Shaping a minibinder for a bacterial YHS domain-containing protein

The starting design is a 93-residue minibinder that meets its target, a bacterial YHS domain-containing protein, mainly through strands and loops.

Target sequence: MKLTILRLTIFALFSVTTAFAQQSTVFAPSGKAIRGYDPVAYFTEGKPVQGDSTLSYNYQGANWYFATAQNRDAFKAEPEKYAPQYGGYCAYGTSQGHKAPTEADAWTIENGKLYFNYNKKVQTLWNKDRPGNIQKANTNWPAIKDKDGH

Starting design: QSFEISVGNVTVFISRDDDDGILHLFFWNNDGEPIIIPPDEDDDGFIEIPEAPKTEEEFEKVFEKIKKYLKDLSPEQLEEFKEALKEVFKAYQ

In silico complex, binder last:
């Protein structure tokens, strides 16, 4: 897979000035992992639930927010059980070798693991072959997980 | 195979679906947010192109659909993006 970057110098300057404390491994716009949504609630309530900024836990260099202290404590005890795959970046994008942002309402749980997609339209592409897309994403993730999204 | 173009504050991720050959373009900004075009809620930063354009005329038609996501680019940046996109489409031909 080949990537073409046309204007590194100008893009790098803007990226530095607008790049808030986002960790490369976790999708955390504005410093909030998965936009501040509670990762445990996806498993327990089956829907997106906004977390409370006073109920947080730092994990993998990002701040994770939770709707209840019980959810925060569950995450602290077993973060790998509840944290989304691929740092909360788009699972379909990862299957294609790229990090892409996600929307909180574009989620799936497969075999006890949480996945996100860019939006619901991309989620339909993801759903066409979840096992195949998971295999591709698992293969690609180690090589891209520490990159800054390029 | 996939490609990424970054010019100014606009990034597009371009991939081809292995199953149907359709090109998928995902647009977002440097803050990691999708570029959403407010007057048209159906414009969510995601565009499908059934096949890579093969002529200049076909390219211009595709490019007209994309320009709305590039409105904040300077004329020079817009030309940079346009030329990079042509090269990506050539790679899919």
């Amino acid at each position: 897979m080949k990537l073409t970057i046309l204007r590194l110098t100008i893009f790098a300057l803007f990226s530095v000035t607008t790049a808030f404390a986002q960790q490369s491994t976790v999708f955390a716009p504005s410093g909030k992992a998965i936009r501040g949504y509670d990762p445990v609630a996806y498993f327990t309530e089956g829907k997106p639930v906004q977390g409370d900024s006073t109920l947080s836990y730092n994990y993998q260099g990002a701040n994770w927010y939770f709707a209840t202290a019980q959810n925060r404590d569950a995450f602290k005890a077993e973060p790998e059980k509840y944290a989304p795959q691929y740092g909360g970046y788009c699972a379909y994008g990862t299957s294609q070798g790229h990090k892409a942002p996600t929307e909180a309402d574009a989620w799936t749980i497969e075999n006890g693991k949480l996945y996100f997609n860019y939006n619901k339209k991309v989620q339909t592409l993801w759903n066409k072959d979840r096992p195949g897309n998971i295999q591709k994403a698992n293969t690609n993730w180690p090589a891209i997980k520490d990159k800054d999204g390029h | 195979q996939s490609f990424e173009i970054s010019v100014g504050n606009v990034t597009v991720f371009i991939s081809r679906d292995d199953d149907d050959g359709i090109l998928h373009l995902f647009f977002w900004n440097n803050d990691g947010e999708p570029i959403i075009i407010p007057p048209d809620e159906d414009d969510d930063g995601f565009i499908e192109i059934p096949e890579a354009p093969k002529t200049e005329e076909e390219f211009e038609k595709v490019f007209e659909k994309i320009k709305k996501y590039l409105k904040d680019l300077s004329p020079e940046q817009l030309e940079e993006f346009k030329e990079a996109l042509k090269e990506v489409f050539k790679a899919y031909q």

The binder's Phe13 lies against target Gly93, Gln96 and His98, its Phe26 against Tyr92, Tyr118 and Val122, and its Trp28 against Ala100 and Pro101. Acidic loop residues pair with target Arg35, Lys121, Lys128 and Lys136. All structures and binding effects here come from computation, with none measured in a laboratory. Each variant adds binder mutations to the baseline, the best design so far.

Problem: Does Phe46Val hurt predicted binding?

Solution: No, it helps, and becomes the baseline. The loop phenylalanine touches target Lys121, Val122 and Leu125, whereas valine reaches only Lys121. The binder shifts, losing Asp44's hydrogen bond to target Asn119 but linking Glu48 to target Lys121 and Glu4 to target His98. The smaller side chain may permit a better overall fit.

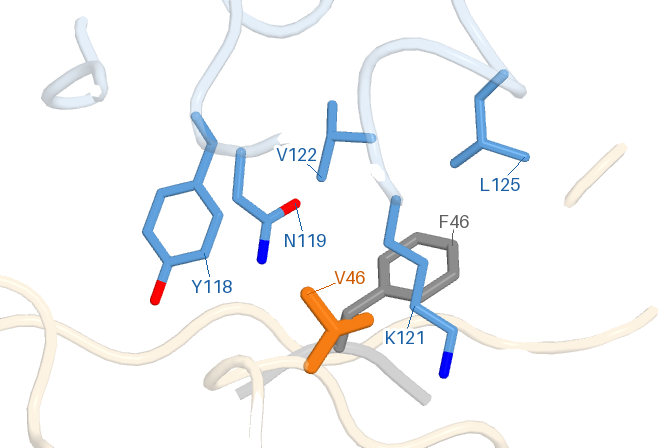
Phe46Val, old side chain gray and new orange, with target Lys121, Val122 and Leu125 in blue. Each close-up shows one of several predicted models, with close polar atoms joined by dashes; some don't hold up in repeat predictions, and the text doesn't count them.

Problem: Where does Glu4Leu land relative to the baseline?

Solution: Above it in the prediction, so it is kept. This first-strand position trades a hydrogen bond with target His98 for nonpolar contact. Leucine may suit the ring better because it is cheaper to strip of water than glutamate.

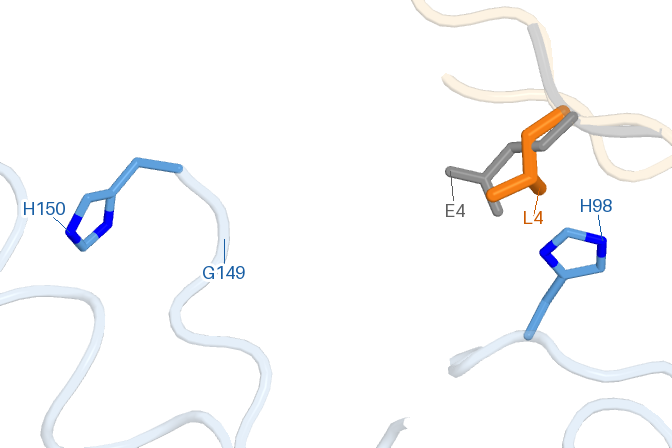
Glu4Leu with target His98 and His150.

Problem: Which way do Ser2Gly, Arg16Lys and Lys82Arg together shift affinity?

Solution: Predicted affinity rises, and all three carry forward. Loop residue Ser2 hydrogen-bonds to target Gln96 and His98, and glycine holds both through its backbone. Lys16 newly grazes Gln96, while helical position 82 stays off the target. Binder Ser15 and Pro34 gain contact with Gln96 and Tyr118, respectively. No single mutation can be credited.

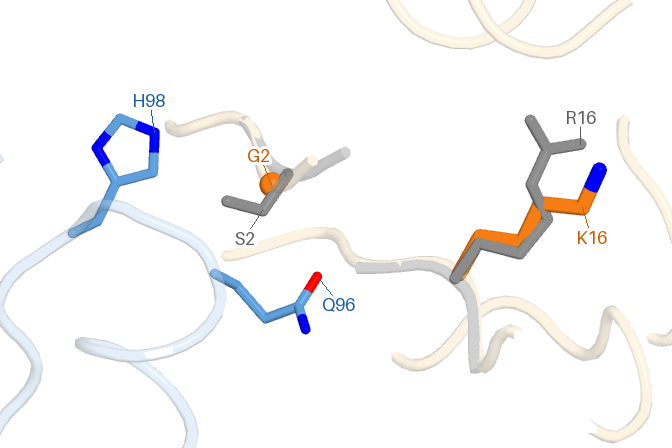
Ser2Gly and Arg16Lys with target Gln96 and His98, the old binder overlaid on the new pose.

Problem: Is the variant with Val7Ala, Gly8Ile and Phe27Ala a poorer binder?

Solution: Yes, it is predicted to be far poorer. Positions 7 and 8, previously without steady contacts, now reach target Ile10 (faintly) and Phe14. Position 27, in the third strand, keeps its backbone bond to target Tyr118. However, the binder moves, and its Gly2 and Ser15 lose their hold on Gln96, which may outweigh the new nonpolar contacts.

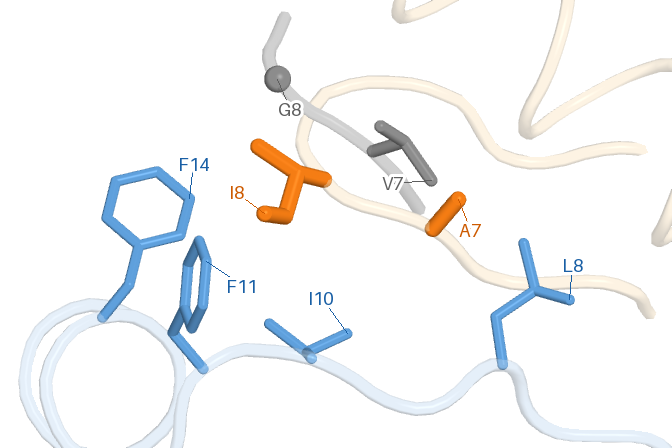
Val7Ala and Gly8Ile with target Ile10 and Phe14.

Problem: True or false: Leu4Phe with Asp18Gln changes binding very little.

Solution: False; modelled binding deteriorates sharply. Phe4 touches target His150 as well as His98, but binder Gly2 loses both hydrogen bonds. Neutral Gln18 gives up the loop's salt bridge to target Lys136. Crowding, lost charge or both could be responsible.

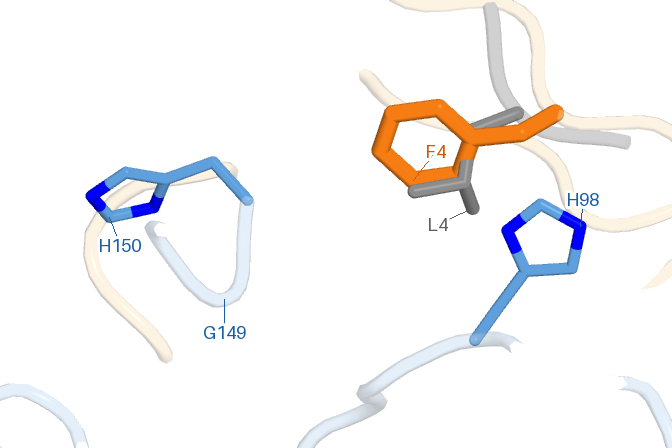
Leu4Phe with target His98 and His150.

Problem: Would you expect Pro34Lys to help the binder engage?

Solution: No, it is predicted to hinder engagement greatly. Both residues touch target Glu103 and Tyr118, so lost contacts do not explain this. The binder's placement changes, perhaps because proline's rigid ring sets the shape of this loop.

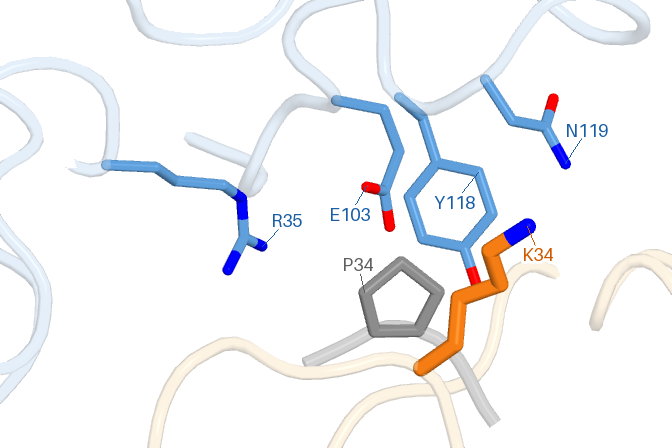
Pro34Lys with target Glu103 and Tyr118.

Problem: Do Leu4Glu, Trp28Glu and Gly32Asn hurt predicted binding?

Solution: Yes, severely, and no reliable arrangement emerges. In the baseline, Leu4 covers target His98, Trp28 covers Ala100 and Pro101, and Gly32's backbone bonds to Arg35. Charging two nonpolar contacts is a plausible cause. The earlier position 4 result implicates Leu4Glu, but the other mutations are not isolated.

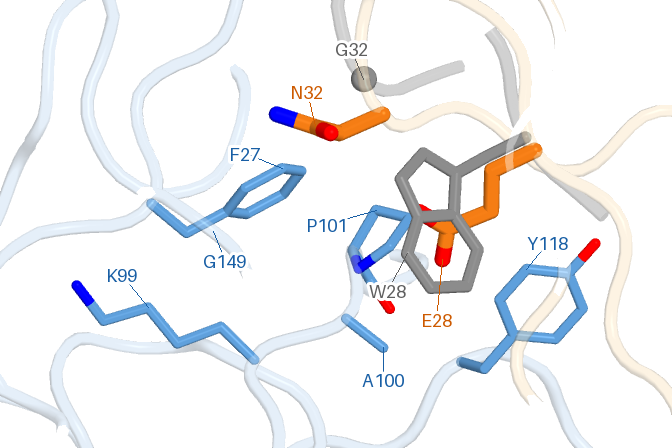
Trp28Glu and Gly32Asn overlaid on the baseline pose, with target Ala100, Pro101 and Tyr118.

Problem: Where does Phe26Tyr with Ile35Thr land against the baseline?

Solution: Far below it, by prediction. Third-strand Phe26 touches target Tyr118 and Val122, but tyrosine keeps only Val122. Loop position 35 loses its faint touch on Tyr118, and the binder shifts, breaking Gly2's hydrogen bonds. The added hydroxyl may fit this nonpolar patch poorly, though Thr35 could contribute.

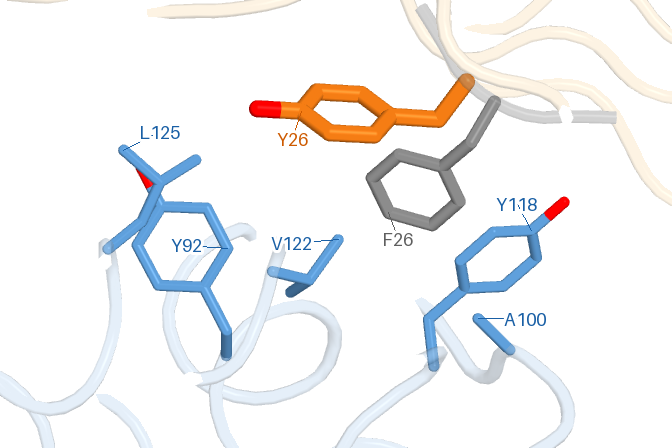
Phe26Tyr with target Tyr118 and Val122.

Problem: Predict the direction in which Ser6Arg shifts affinity.

Solution: Neither direction; affinity is likely unchanged, and the baseline stays. The first-strand serine brushes target His150, while arginine reaches target Phe11. That extra reach apparently adds little.

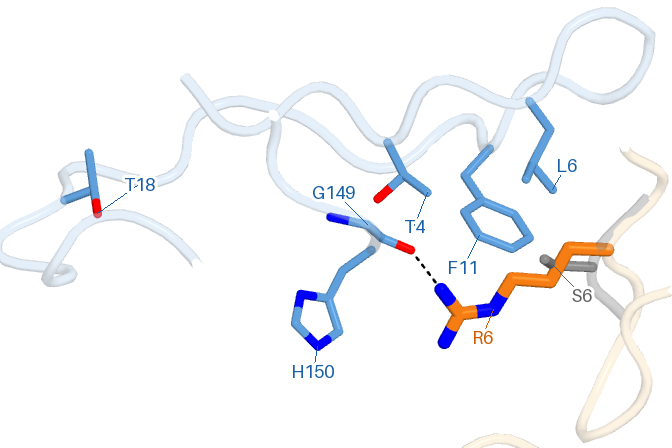
Ser6Arg with target Phe11 and His150.

Problem: Is the variant with Phe13Leu and Ser15Thr a poorer binder?

Solution: No, it is predicted to be better and becomes the baseline. In the second strand, Leu13 keeps target His98 while releasing Gly93 and Gln96. Thr15 still touches Gln96 and replaces serine's hydrogen bond to target Tyr92 with packing. Its added methyl group may suit that ring, and threonine favors strands, but the two effects are not separated.

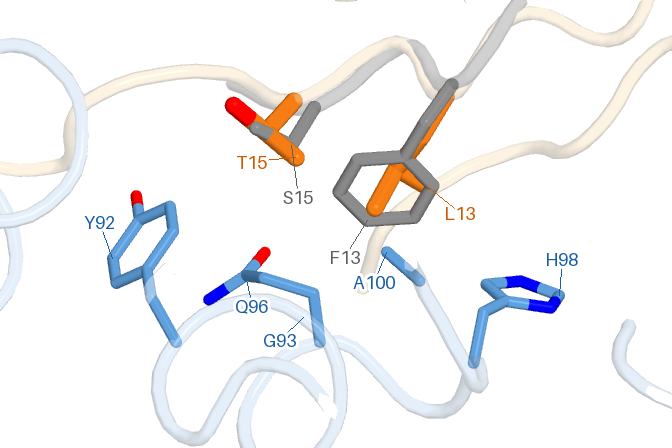
Phe13Leu and Ser15Thr with target Tyr92, Gln96 and His98.

Problem: True or false: Phe26Ala with Glu33Lys changes binding very little.

Solution: False; computed binding worsens. Ala26 keeps target Tyr118 but loses Val122, and Lys33 replaces the loop's salt bridge to target Arg35 with a glancing contact between like charges. New contacts from binder Val46 to Tyr118 and Glu48 to Lys121 may cushion these losses.

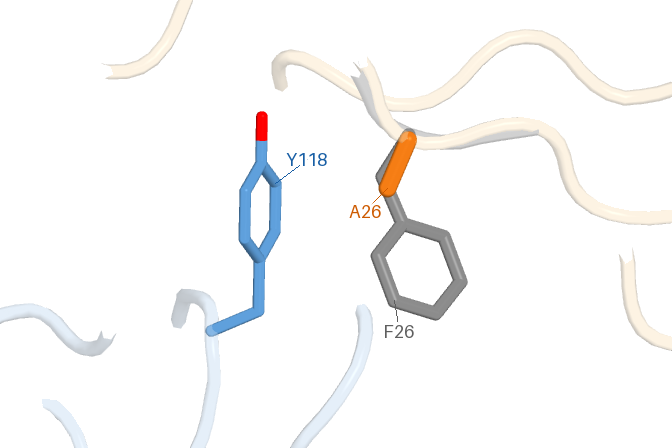
Phe26Ala with target Tyr118, the old binder overlaid on the new pose.

Problem: Would you expect Phe26Val, Trp28Leu and Asp31Gln to aid engagement?

Solution: No, they are expected to hinder it badly, leaving the binder's placement uncertain. Two aromatic contacts shrink at once, and a loop residue that skims target Pro29 loses its charge. Nonpolar character alone may not replace the rings. Since the Ala26 variant suffers less, size at position 26 is unlikely to be the whole explanation.

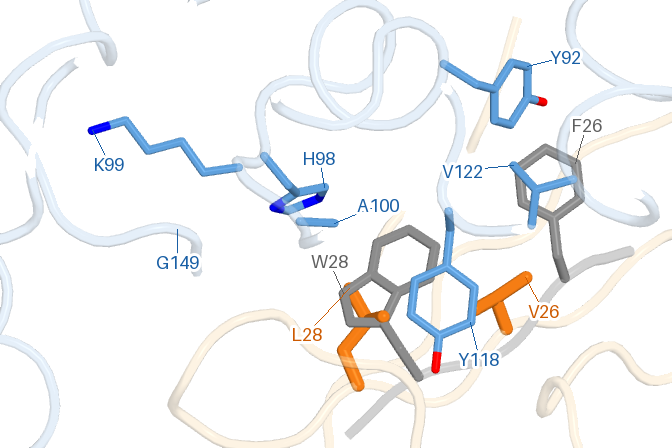
Phe26Val and Trp28Leu with target Ala100, Tyr118 and Val122.

Problem: Does Phe26Arg hurt predicted binding?

Solution: Yes, greatly, with no dependable complex modelled. This lone mutation shows that position 26 matters in itself. Target Tyr118 and Val122 probably offer too little compensation for burying a charge where phenylalanine sits.

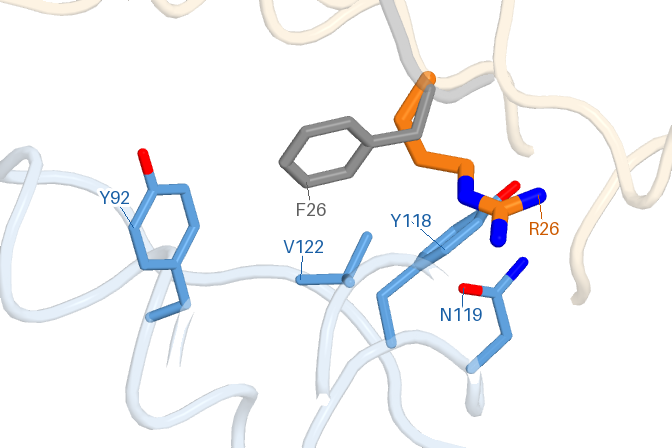
Phe26Arg overlaid on the baseline pose, with target Tyr118 and Val122.

Problem: Where does the variant with Phe26Lys, Asn30Gln and Asp31Glu land?

Solution: Far below the baseline in the prediction, again without a trustworthy placement. Loop residues Asn30 and Asp31 have little or no target contact to lose. Given the arginine result, a positive charge at position 26 is the likeliest cause.

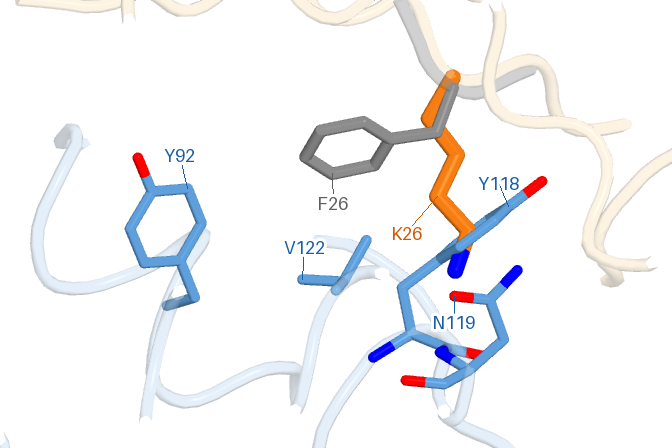
Phe26Lys overlaid on the baseline pose, with target Tyr118 and Val122.

Problem: Which way does Glu33Asp shift affinity?

Solution: Predicted affinity stays about level, so Glu33 remains. The shorter acid retains the salt bridge to target Arg35, suggesting that this loop tolerates either length.

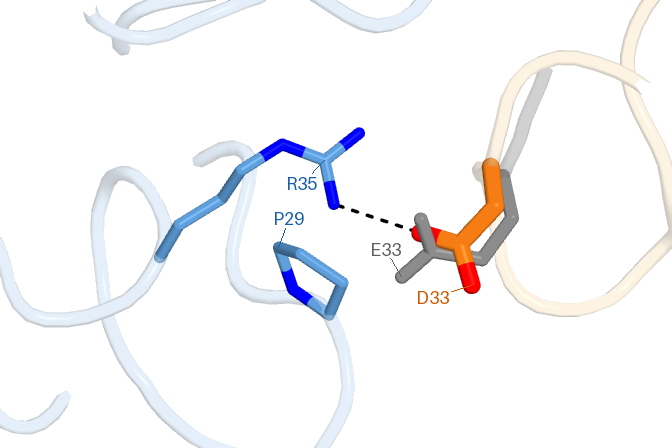
Glu33Asp with target Pro29 and Arg35.

Problem: Is the variant with Thr11Asn and His24Tyr a poorer binder?

Solution: No, it is computed to be better, and both mutations stay. Second-strand position 11 still only brushes target His150. Third-strand position 24 still meets target Leu125, which tyrosine's larger ring may cover better. Binder Asp19 gains a salt bridge to target Lys128, and Trp28 reaches Tyr118. Neither mutation is tested alone.

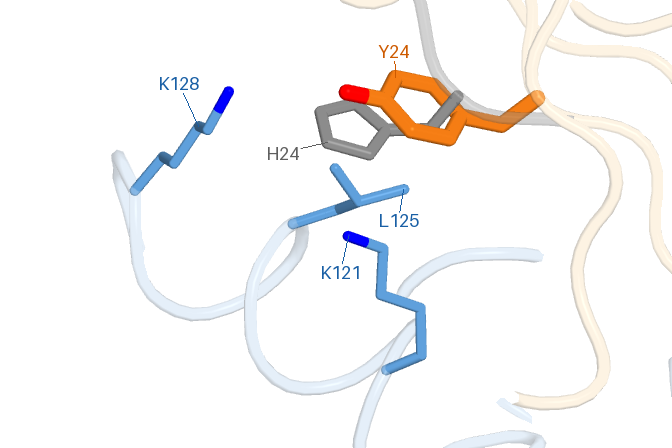
His24Tyr with target Lys121, Leu125 and Lys128.

This last variant is the best overall, with a confidently modelled interface and far better predicted binding than the start.

Final design: QGFLISVGNVNVLITKDDDDGILYLFFWNNDGEPIIIPPDEDDDGVIEIPEAPKTEEEFEKVFEKIKKYLKDLSPEQLEEFREALKEVFKAYQ

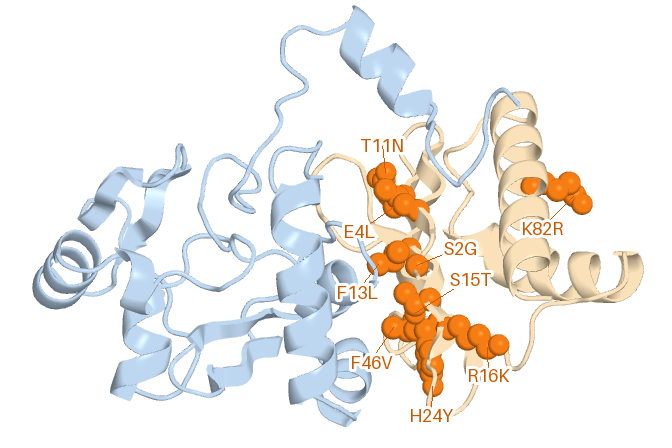
The final complex, target pale blue and binder pale orange, with side chains that differ from the start as orange spheres.

For this target, the predictions favor a nonpolar center on the binder's strands: Phe26 against target Tyr118 and Val122, Trp28 over Ala100 and Pro101, and Tyr24 on Leu125. They favor leucines at binder positions 4 and 13 beside target His98, and Thr15 against Tyr92 and Gln96, although several of these choices are tested only in combination.

Around that center, the favored design uses backbone hydrogen bonds from Gly2 to target Gln96 and His98, and from Phe27 to Tyr118. Its acids meet the target's positive charges: Asp17, Asp19 and Asp20 at Lys128, Asp18 at Lys136, either acid at position 33 at Arg35, and Asp44 and Glu48 at Lys121.

The predictions also favor keeping Pro34 and the smaller valine at position 46. They argue against replacing Phe26, particularly with a positive charge, against putting acids at positions 4 and 28, and against adding peripheral contacts at the cost of the binder's hold on target Gln96 and His98.